The target was small ribosomal subunit protein uS8.

Target sequence: MTMTDPIADFLTRLRNANSAYHDEVTLPHSKLKANIAEILKREGYISDYRTEDARVGKSLVVQLKYGPSRERSIAGLRRVSKPGLRVYAKSTNLPRVLGGLGVAIISTSSGLLTDRQAARQGVGGEVLAYVW

Starting antibody Fv: VH: QVQLVQSGAEVKKPGSSVKVSCKASGYTSDEYAISWVRQAPGQGLEWIGGIVLGYDLTNYNAKFQGRVTITVDKSTTTAYMELSSLRSEDTAVYFCARHSLFMIDEDDYVWGQGTTVTVSS VL: DIQMTQSPSSLSASVGDRVTITCKASQSIFSFLAWYQQKPGKAPKFLIYAASKRASGVPDRFSGSGSGTDFTLTISSLQPEDFATYFCQQYYDSSYTFGQGTKLEIK

Backbone model:
Amino acid sequence: MTMTDPIADFLTRLRNANSAYHDEVTLPHSKLKANIAEILKREGYISDYRTEDARVGKSLVVQLKYGPSRERSIAGLRRVSKPGLRVYAKSTNLPRVLGGLGVAIISTSSGLLTDRQAARQGVGGEVLAYVW
Amino acid sequence: QVQLVQSGAEVKKPGSSVKVSCKASGYTSDEYAISWVRQAPGQGLEWIGGIVLGYDLTNYNAKFQGRVTITVDKSTTTAYMELSSLRSEDTAVYFCARHSLFMIDEDDYVWGQGTTVTVSS
Amino acid sequence: DIQMTQSPSSLSASVGDRVTITCKASQSIFSFLAWYQQKPGKAPKFLIYAASKRASGVPDRFSGSGSGTDFTLTISSLQPEDFATYFCQQYYDSSYTFGQGTKLEIK
């Protein structure tokens, strides 16, 4: 299958697994997906992630995070920039999700940053997703 | 197109609670929030808290933490703000507002008409 | 908490005047600042977001500028309908703090 938006597929798989209260989700690995997972871990949306060998290539395994009363750590996800309709933000017009309770994931010349990190560095870039 | 209609004025005694409603008509989605803002007589605006429509995600101003509960009934598209242990300084006009989670180039801010809450013995 | 301080607290001006209202944050909020207009007895009206972007339907005479801690709302040529109270609000953190307001009165 030709994947036209691998990030959208990743976010859909996360959303579905999160809604079903699964412990983990497994999907084909890429450097970009792993970098997104690192942001999700650091921001407290997932508990961990790891890379595993698969029959073909590598898999990314994401460990989902729930609170003691089964509160979902991920409330929502939105794919923003897509192939065919890219979305960019300048450093002076960065998105802000829920006053910083959520994050925007931004692809910059310095790699993937949150909206907070991008603001601090004074850089803009492609807005990949919102998480909250 | 979207309107927010709030419940009517309330007169309350100190120590009691008040529950203000905010009914949305027209388009709404899970990617909007309802915020509550109050304004004491002759004073400025104060953010109380908010709730993300379609998710169990609330956030409260620390000043009100422990006294305020914000809920939403999705079946009626109505948000509620309940403030307990009322004091005279809680006398204010209470506004609800529906807005985008993202504060970007689409400006979907819609305000309710306000609800006057008077706390007096 | 991030404090937002407006200056002046009130001012008088005439139709046609250029008016400047300032807002200072107690720490950097980058460009995560909004401006609101409120007329007596009415709900606030959203004017500016991202420090400088006009909301839909806001006339060109309203402009915002600044970043970091110092922000400015400018009305280039006052109209009769502009006499109101103006508030800034930070949305950098989830306290969403408002400034205390600036009342703009007709001279």

All structures and binding effects described here were predicted by computation, not measured in experiments.

The first step, Ile104→Gly in CDR-H3 of the heavy chain (HC; each chain numbered sequentially), was expected to reduce affinity sharply. The isoleucine had rested against target Pro95, and without it no reliable binding pose emerged. Glycine probably cost both a hydrophobic contact and some loop rigidity. The parent sequence, meaning the best design so far, stayed unchanged.

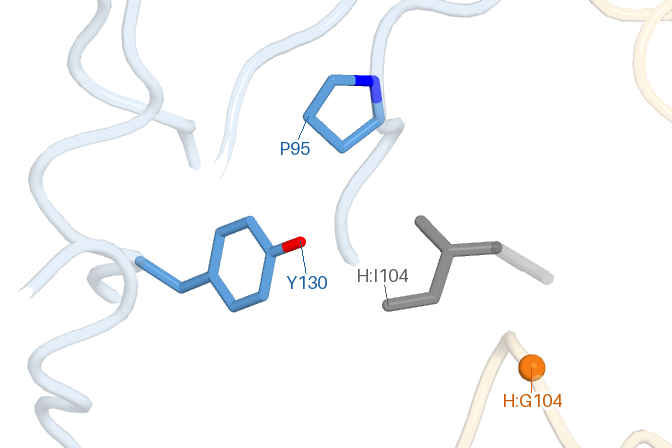
HC Ile104→Gly, overlaid on the parent's pose near target Pro95 and Tyr130, with the old residue gray, the new one orange and the target blue. Only one of the repeated predictions is pictured each time, with dashes for its possible hydrogen bonds; a bond that most other predictions lack is treated as absent in the text.

Two light chain (LC) substitutions, Phe30→Leu in CDR-L1 and Ser94→Thr in CDR-L3, together brought a large drop in expected affinity. LC Phe30 had lain against target Ala119 and Arg120, while LC Ser94 had touched target Leu101 and shared a backbone hydrogen bond with target Gly99. The variant could not be placed with confidence, and neither substitution could be blamed alone.

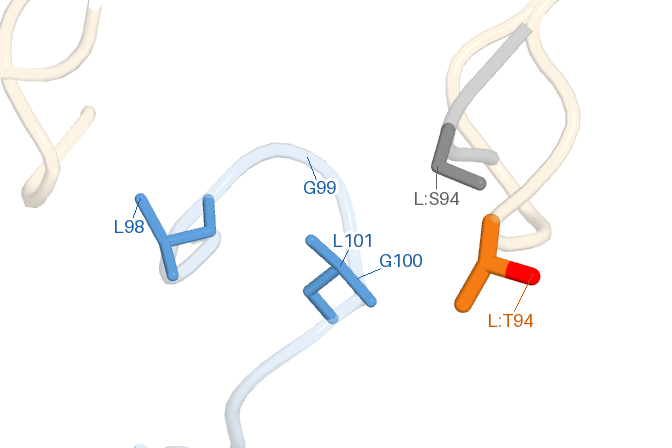
LC Ser94→Thr beside target Leu98, Gly99, Gly100 and Leu101.

LC Lys53→Asn, in CDR-L2, was expected to enhance affinity. Lysine had leaned on target Asn93, whereas asparagine only grazed that residue and neighboring Thr92, so the contacts did not explain the gain. Removing a positive charge may have suited this arginine-rich surface. The substitution entered the parent sequence.

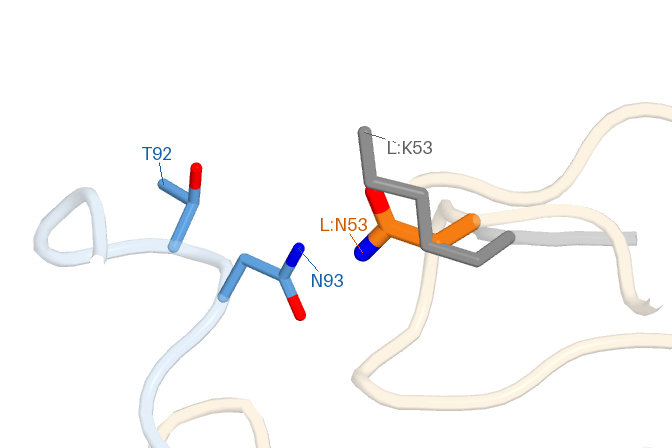
LC Lys53→Asn beside target Thr92 and Asn93.

With LC Phe32→Trp in CDR-L1, expected affinity hardly moved. Phenylalanine had contacted target Leu94, Arg96 and Ala119. Tryptophan kept these, reached target Pro95 and Asp115, and hydrogen-bonded to the Leu94 backbone, while HC Ile104 gained contact with target Tyr130. The extra interactions brought no clear benefit, so phenylalanine stayed.

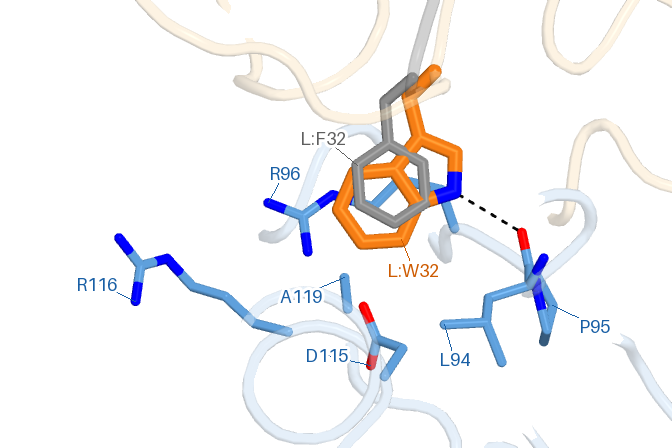
LC Phe32→Trp among target Leu94, Pro95, Arg96, Asp115, Arg116 and Ala119.

Pairing LC Asn53→Gly with LC Tyr96→Asn in CDR-L3 was expected to reduce affinity greatly. Asn53 had only brushed the target, but Tyr96 had sat against target Gly99 and hydrogen-bonded to the backbone of Leu98 and Gly99. No dependable pose remained. Losing the tyrosine seemed the likelier cause, although this step did not isolate it.

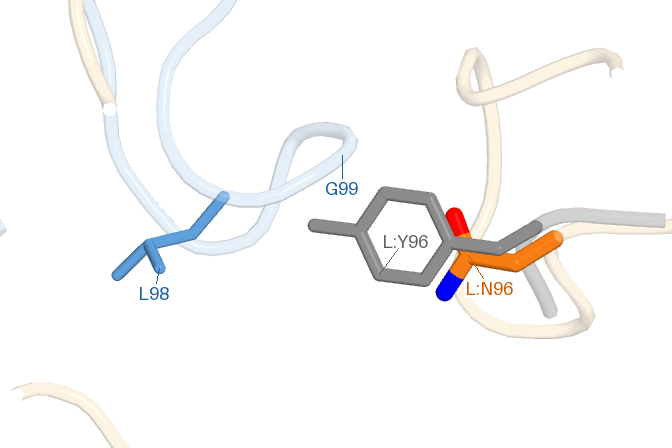
LC Tyr96→Asn, overlaid on the parent's pose near target Leu98 and Gly99.

On its own, LC Tyr96→Gln caused a steep fall in predicted affinity. Glutamine lost the hydrogen bonds and merely skimmed target Gly99, Gly100 and Leu101. The antibody shifted, gaining LC contacts with target Asp115 and Arg116 but losing HC packing against target Gly76, Arg78 and Trp132. Tyrosine's rigid ring apparently held its hydroxyl where it could anchor the whole pose, and it was retained.

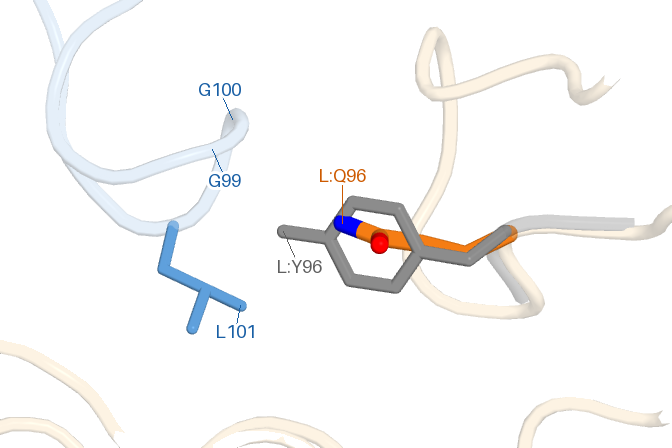
LC Tyr96→Gln near target Gly99, Gly100 and Leu101, with the parent overlaid on the variant's pose.

The next step combined HC Leu101→Gly and HC Phe102→His in CDR-H3, and was expected to reduce affinity. The leucine had contacted target Leu98 and Trp132, with a backbone hydrogen bond to Leu98, and the phenylalanine had nestled among target Arg78, Val97, Tyr130 and Trp132. In a shifted pose, both replacements barely reached Arg78. New contacts from HC Ala33 and Val52 did not compensate, suggesting that this largely hydrophobic patch needed nonpolar bulk from one or both positions.

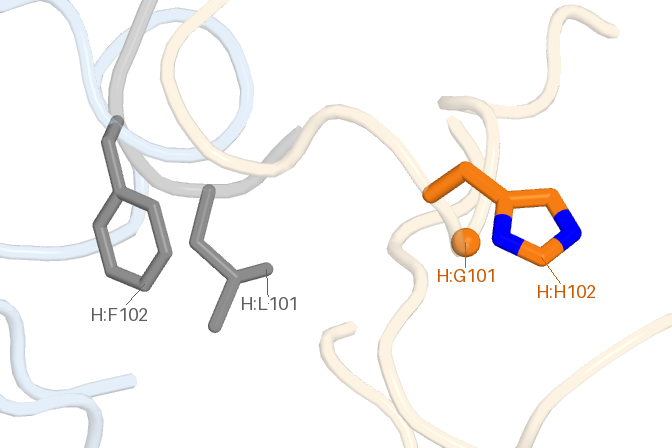
HC Leu101→Gly and Phe102→His, with the parent overlaid on the variant's pose.

A large loss of affinity was predicted for HC Leu101→Met together with LC Phe32→Asp. No trustworthy pose was found. Methionine offered a flexible but still hydrophobic partner for target Leu98 and Trp132, whereas aspartate put a charge in place of the ring beside target Leu94, Arg96 and Ala119. Aspartate looked the harsher change, but neither was tested alone.

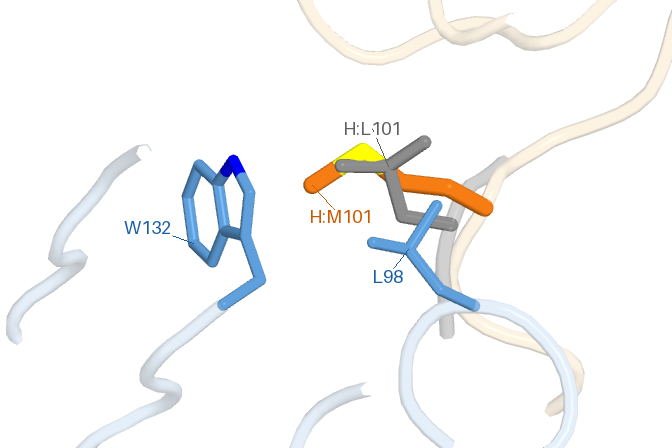
HC Leu101→Met beside target Leu98 and Trp132.

LC Tyr92→Gln, in CDR-L3, was expected to leave affinity about the same. Its backbone hydrogen bond to target Arg96 survived. Glutamine gave up tyrosine's packing against Arg96 and its hydrogen bond to target Arg116, but formed another to Arg96. The trade appeared even, and the parent sequence kept tyrosine.

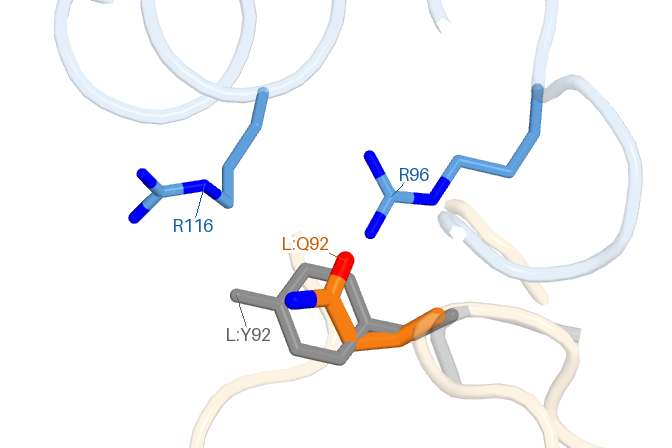
LC Tyr92→Gln beside target Arg96 and Arg116.

In the framework, LC Tyr49→Ala made little difference to expected affinity. Tyrosine had made only glancing contact with target Asn93, and alanine made no lasting contact at all. The ring seemed to contribute little to the interface, and the substitution was not carried forward.

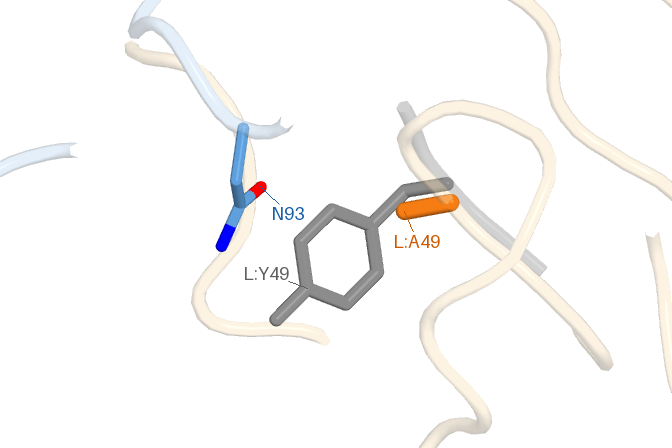
LC Tyr49→Ala near target Asn93.

HC Asp105→Ala, in CDR-H3, enhanced predicted affinity. Neither residue touched the target consistently, so direct contacts offered no explanation. Removing a charge from an acidic stretch might have helped the loop settle into its binding shape. Alanine joined LC Asn53 in the parent sequence.

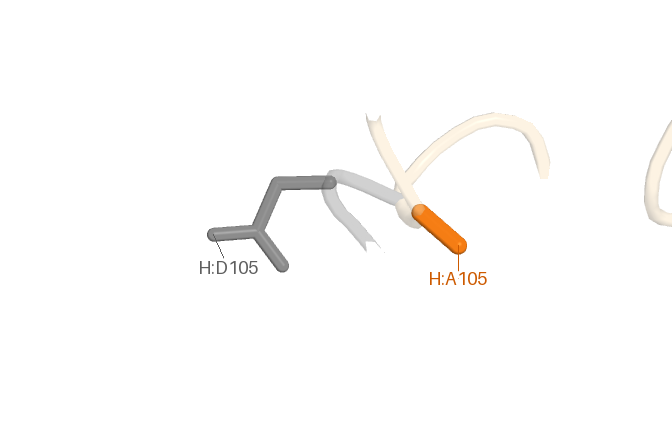
HC Asp105→Ala, with no target residue near enough to show.

Together, LC Phe30→Tyr and LC Ser31→Tyr in CDR-L1 were expected to enhance affinity. Tyr30 preserved the packing against Ala119 and Arg120 on the target helix, while Tyr31 settled against target Thr92, which serine had scarcely reached. That fuller contact was a plausible source of the gain, though the credit belonged to the pair. Both were carried forward.

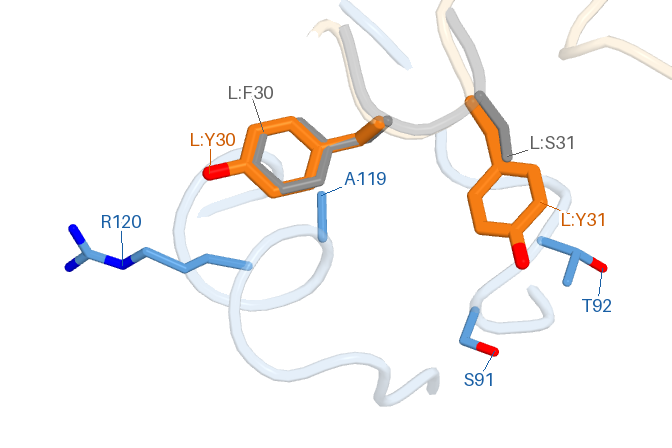
LC Phe30→Tyr and Ser31→Tyr with target Ser91, Thr92, Ala119 and Arg120.

Expected affinity held roughly steady after HC Phe102→Trp. Tryptophan met the same target residues as phenylalanine: Arg78, Val97, Tyr130 and Trp132. The site seemed to have room for a larger aromatic ring without rewarding it, so phenylalanine remained.

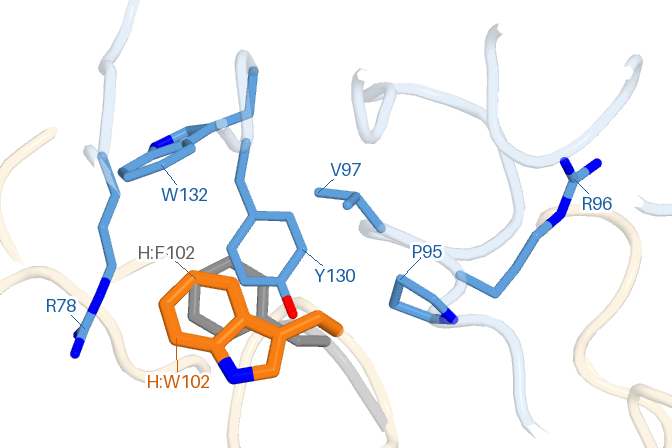
HC Phe102→Trp among target Arg78, Pro95, Arg96, Val97, Tyr130 and Trp132.

LC Tyr30→Trp was expected to reduce affinity severely. Tyrosine had fitted against target Ala119 and Arg120, but the tryptophan variant had no convincing pose. Its fused rings may have been too bulky for a spot that accepted phenylalanine and tyrosine. The parent sequence was kept.

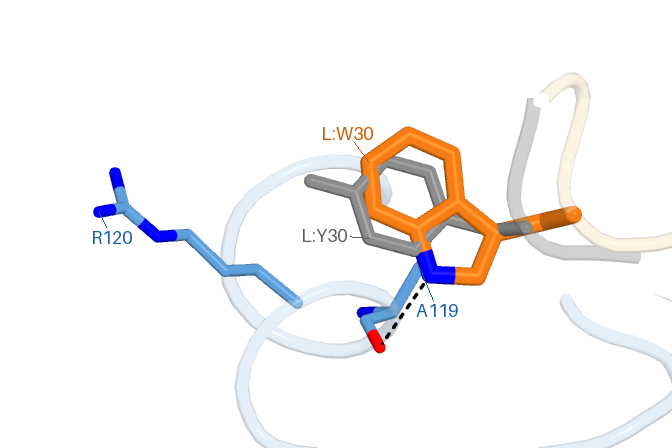
LC Tyr30→Trp beside target Ala119 and Arg120.

Combining HC Glu31→Ile in CDR-H1 with LC Phe32→Tyr reduced expected affinity. Isoleucine still touched target Trp132 but lost glutamate's salt bridge and packing with target Arg78. The tyrosine stayed against target Leu94 and Arg96 and hydrogen-bonded to the Pro95 backbone, but lost Ala119, while LC Tyr92 stopped packing against target Arg116. The missing salt bridge was a reasonable suspect, although either substitution could have contributed. Neither was kept.

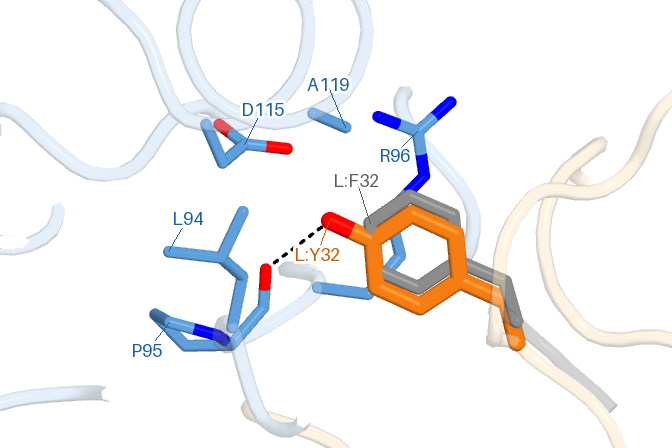
LC Phe32→Tyr among target Leu94, Pro95, Arg96, Asp115 and Ala119.

The best design overall carried HC Asp105→Ala with LC Phe30→Tyr, Ser31→Tyr and Lys53→Asn. Together these were expected to enhance affinity greatly over the start, and the interface was modelled with confidence.

Final antibody Fv: VH: QVQLVQSGAEVKKPGSSVKVSCKASGYTSDEYAISWVRQAPGQGLEWIGGIVLGYDLTNYNAKFQGRVTITVDKSTTTAYMELSSLRSEDTAVYFCARHSLFMIAEDDYVWGQGTTVTVSS VL: DIQMTQSPSSLSASVGDRVTITCKASQSIYYFLAWYQQKPGKAPKFLIYAASNRASGVPDRFSGSGSGTDFTLTISSLQPEDFATYFCQQYYDSSYTFGQGTKLEIK

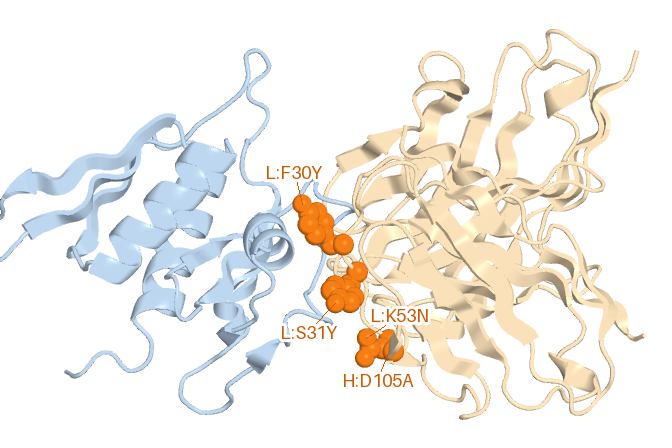
The final complex, with the target pale blue, the antibody pale orange and the side chains that differ from the start as orange spheres.

Across these steps, the predictions favored a binder that gripped the target loop from Thr92 to Leu101 and covered the strand surface around Trp132. On the heavy chain, that meant hydrophobic side chains at 101 and 104 and an aromatic one at 102, probably helped by an acidic residue at 31 facing target Arg78. On the light chain, it meant tyrosine at 96 to hydrogen-bond with the target backbone, phenylalanine or tryptophan at 32, and paired tyrosines at 30 and 31. Outside the main contacts, neutral asparagine at LC 53 and alanine at HC 105 were preferred to the charged originals, while LC 49 and 92 tolerated the replacements tried.

The changes to avoid, according to the predictions, were glycine at HC 104, stripping the hydrophobic bulk from HC 101 and 102 together, an amide side chain at LC 96 and tryptophan at LC 30.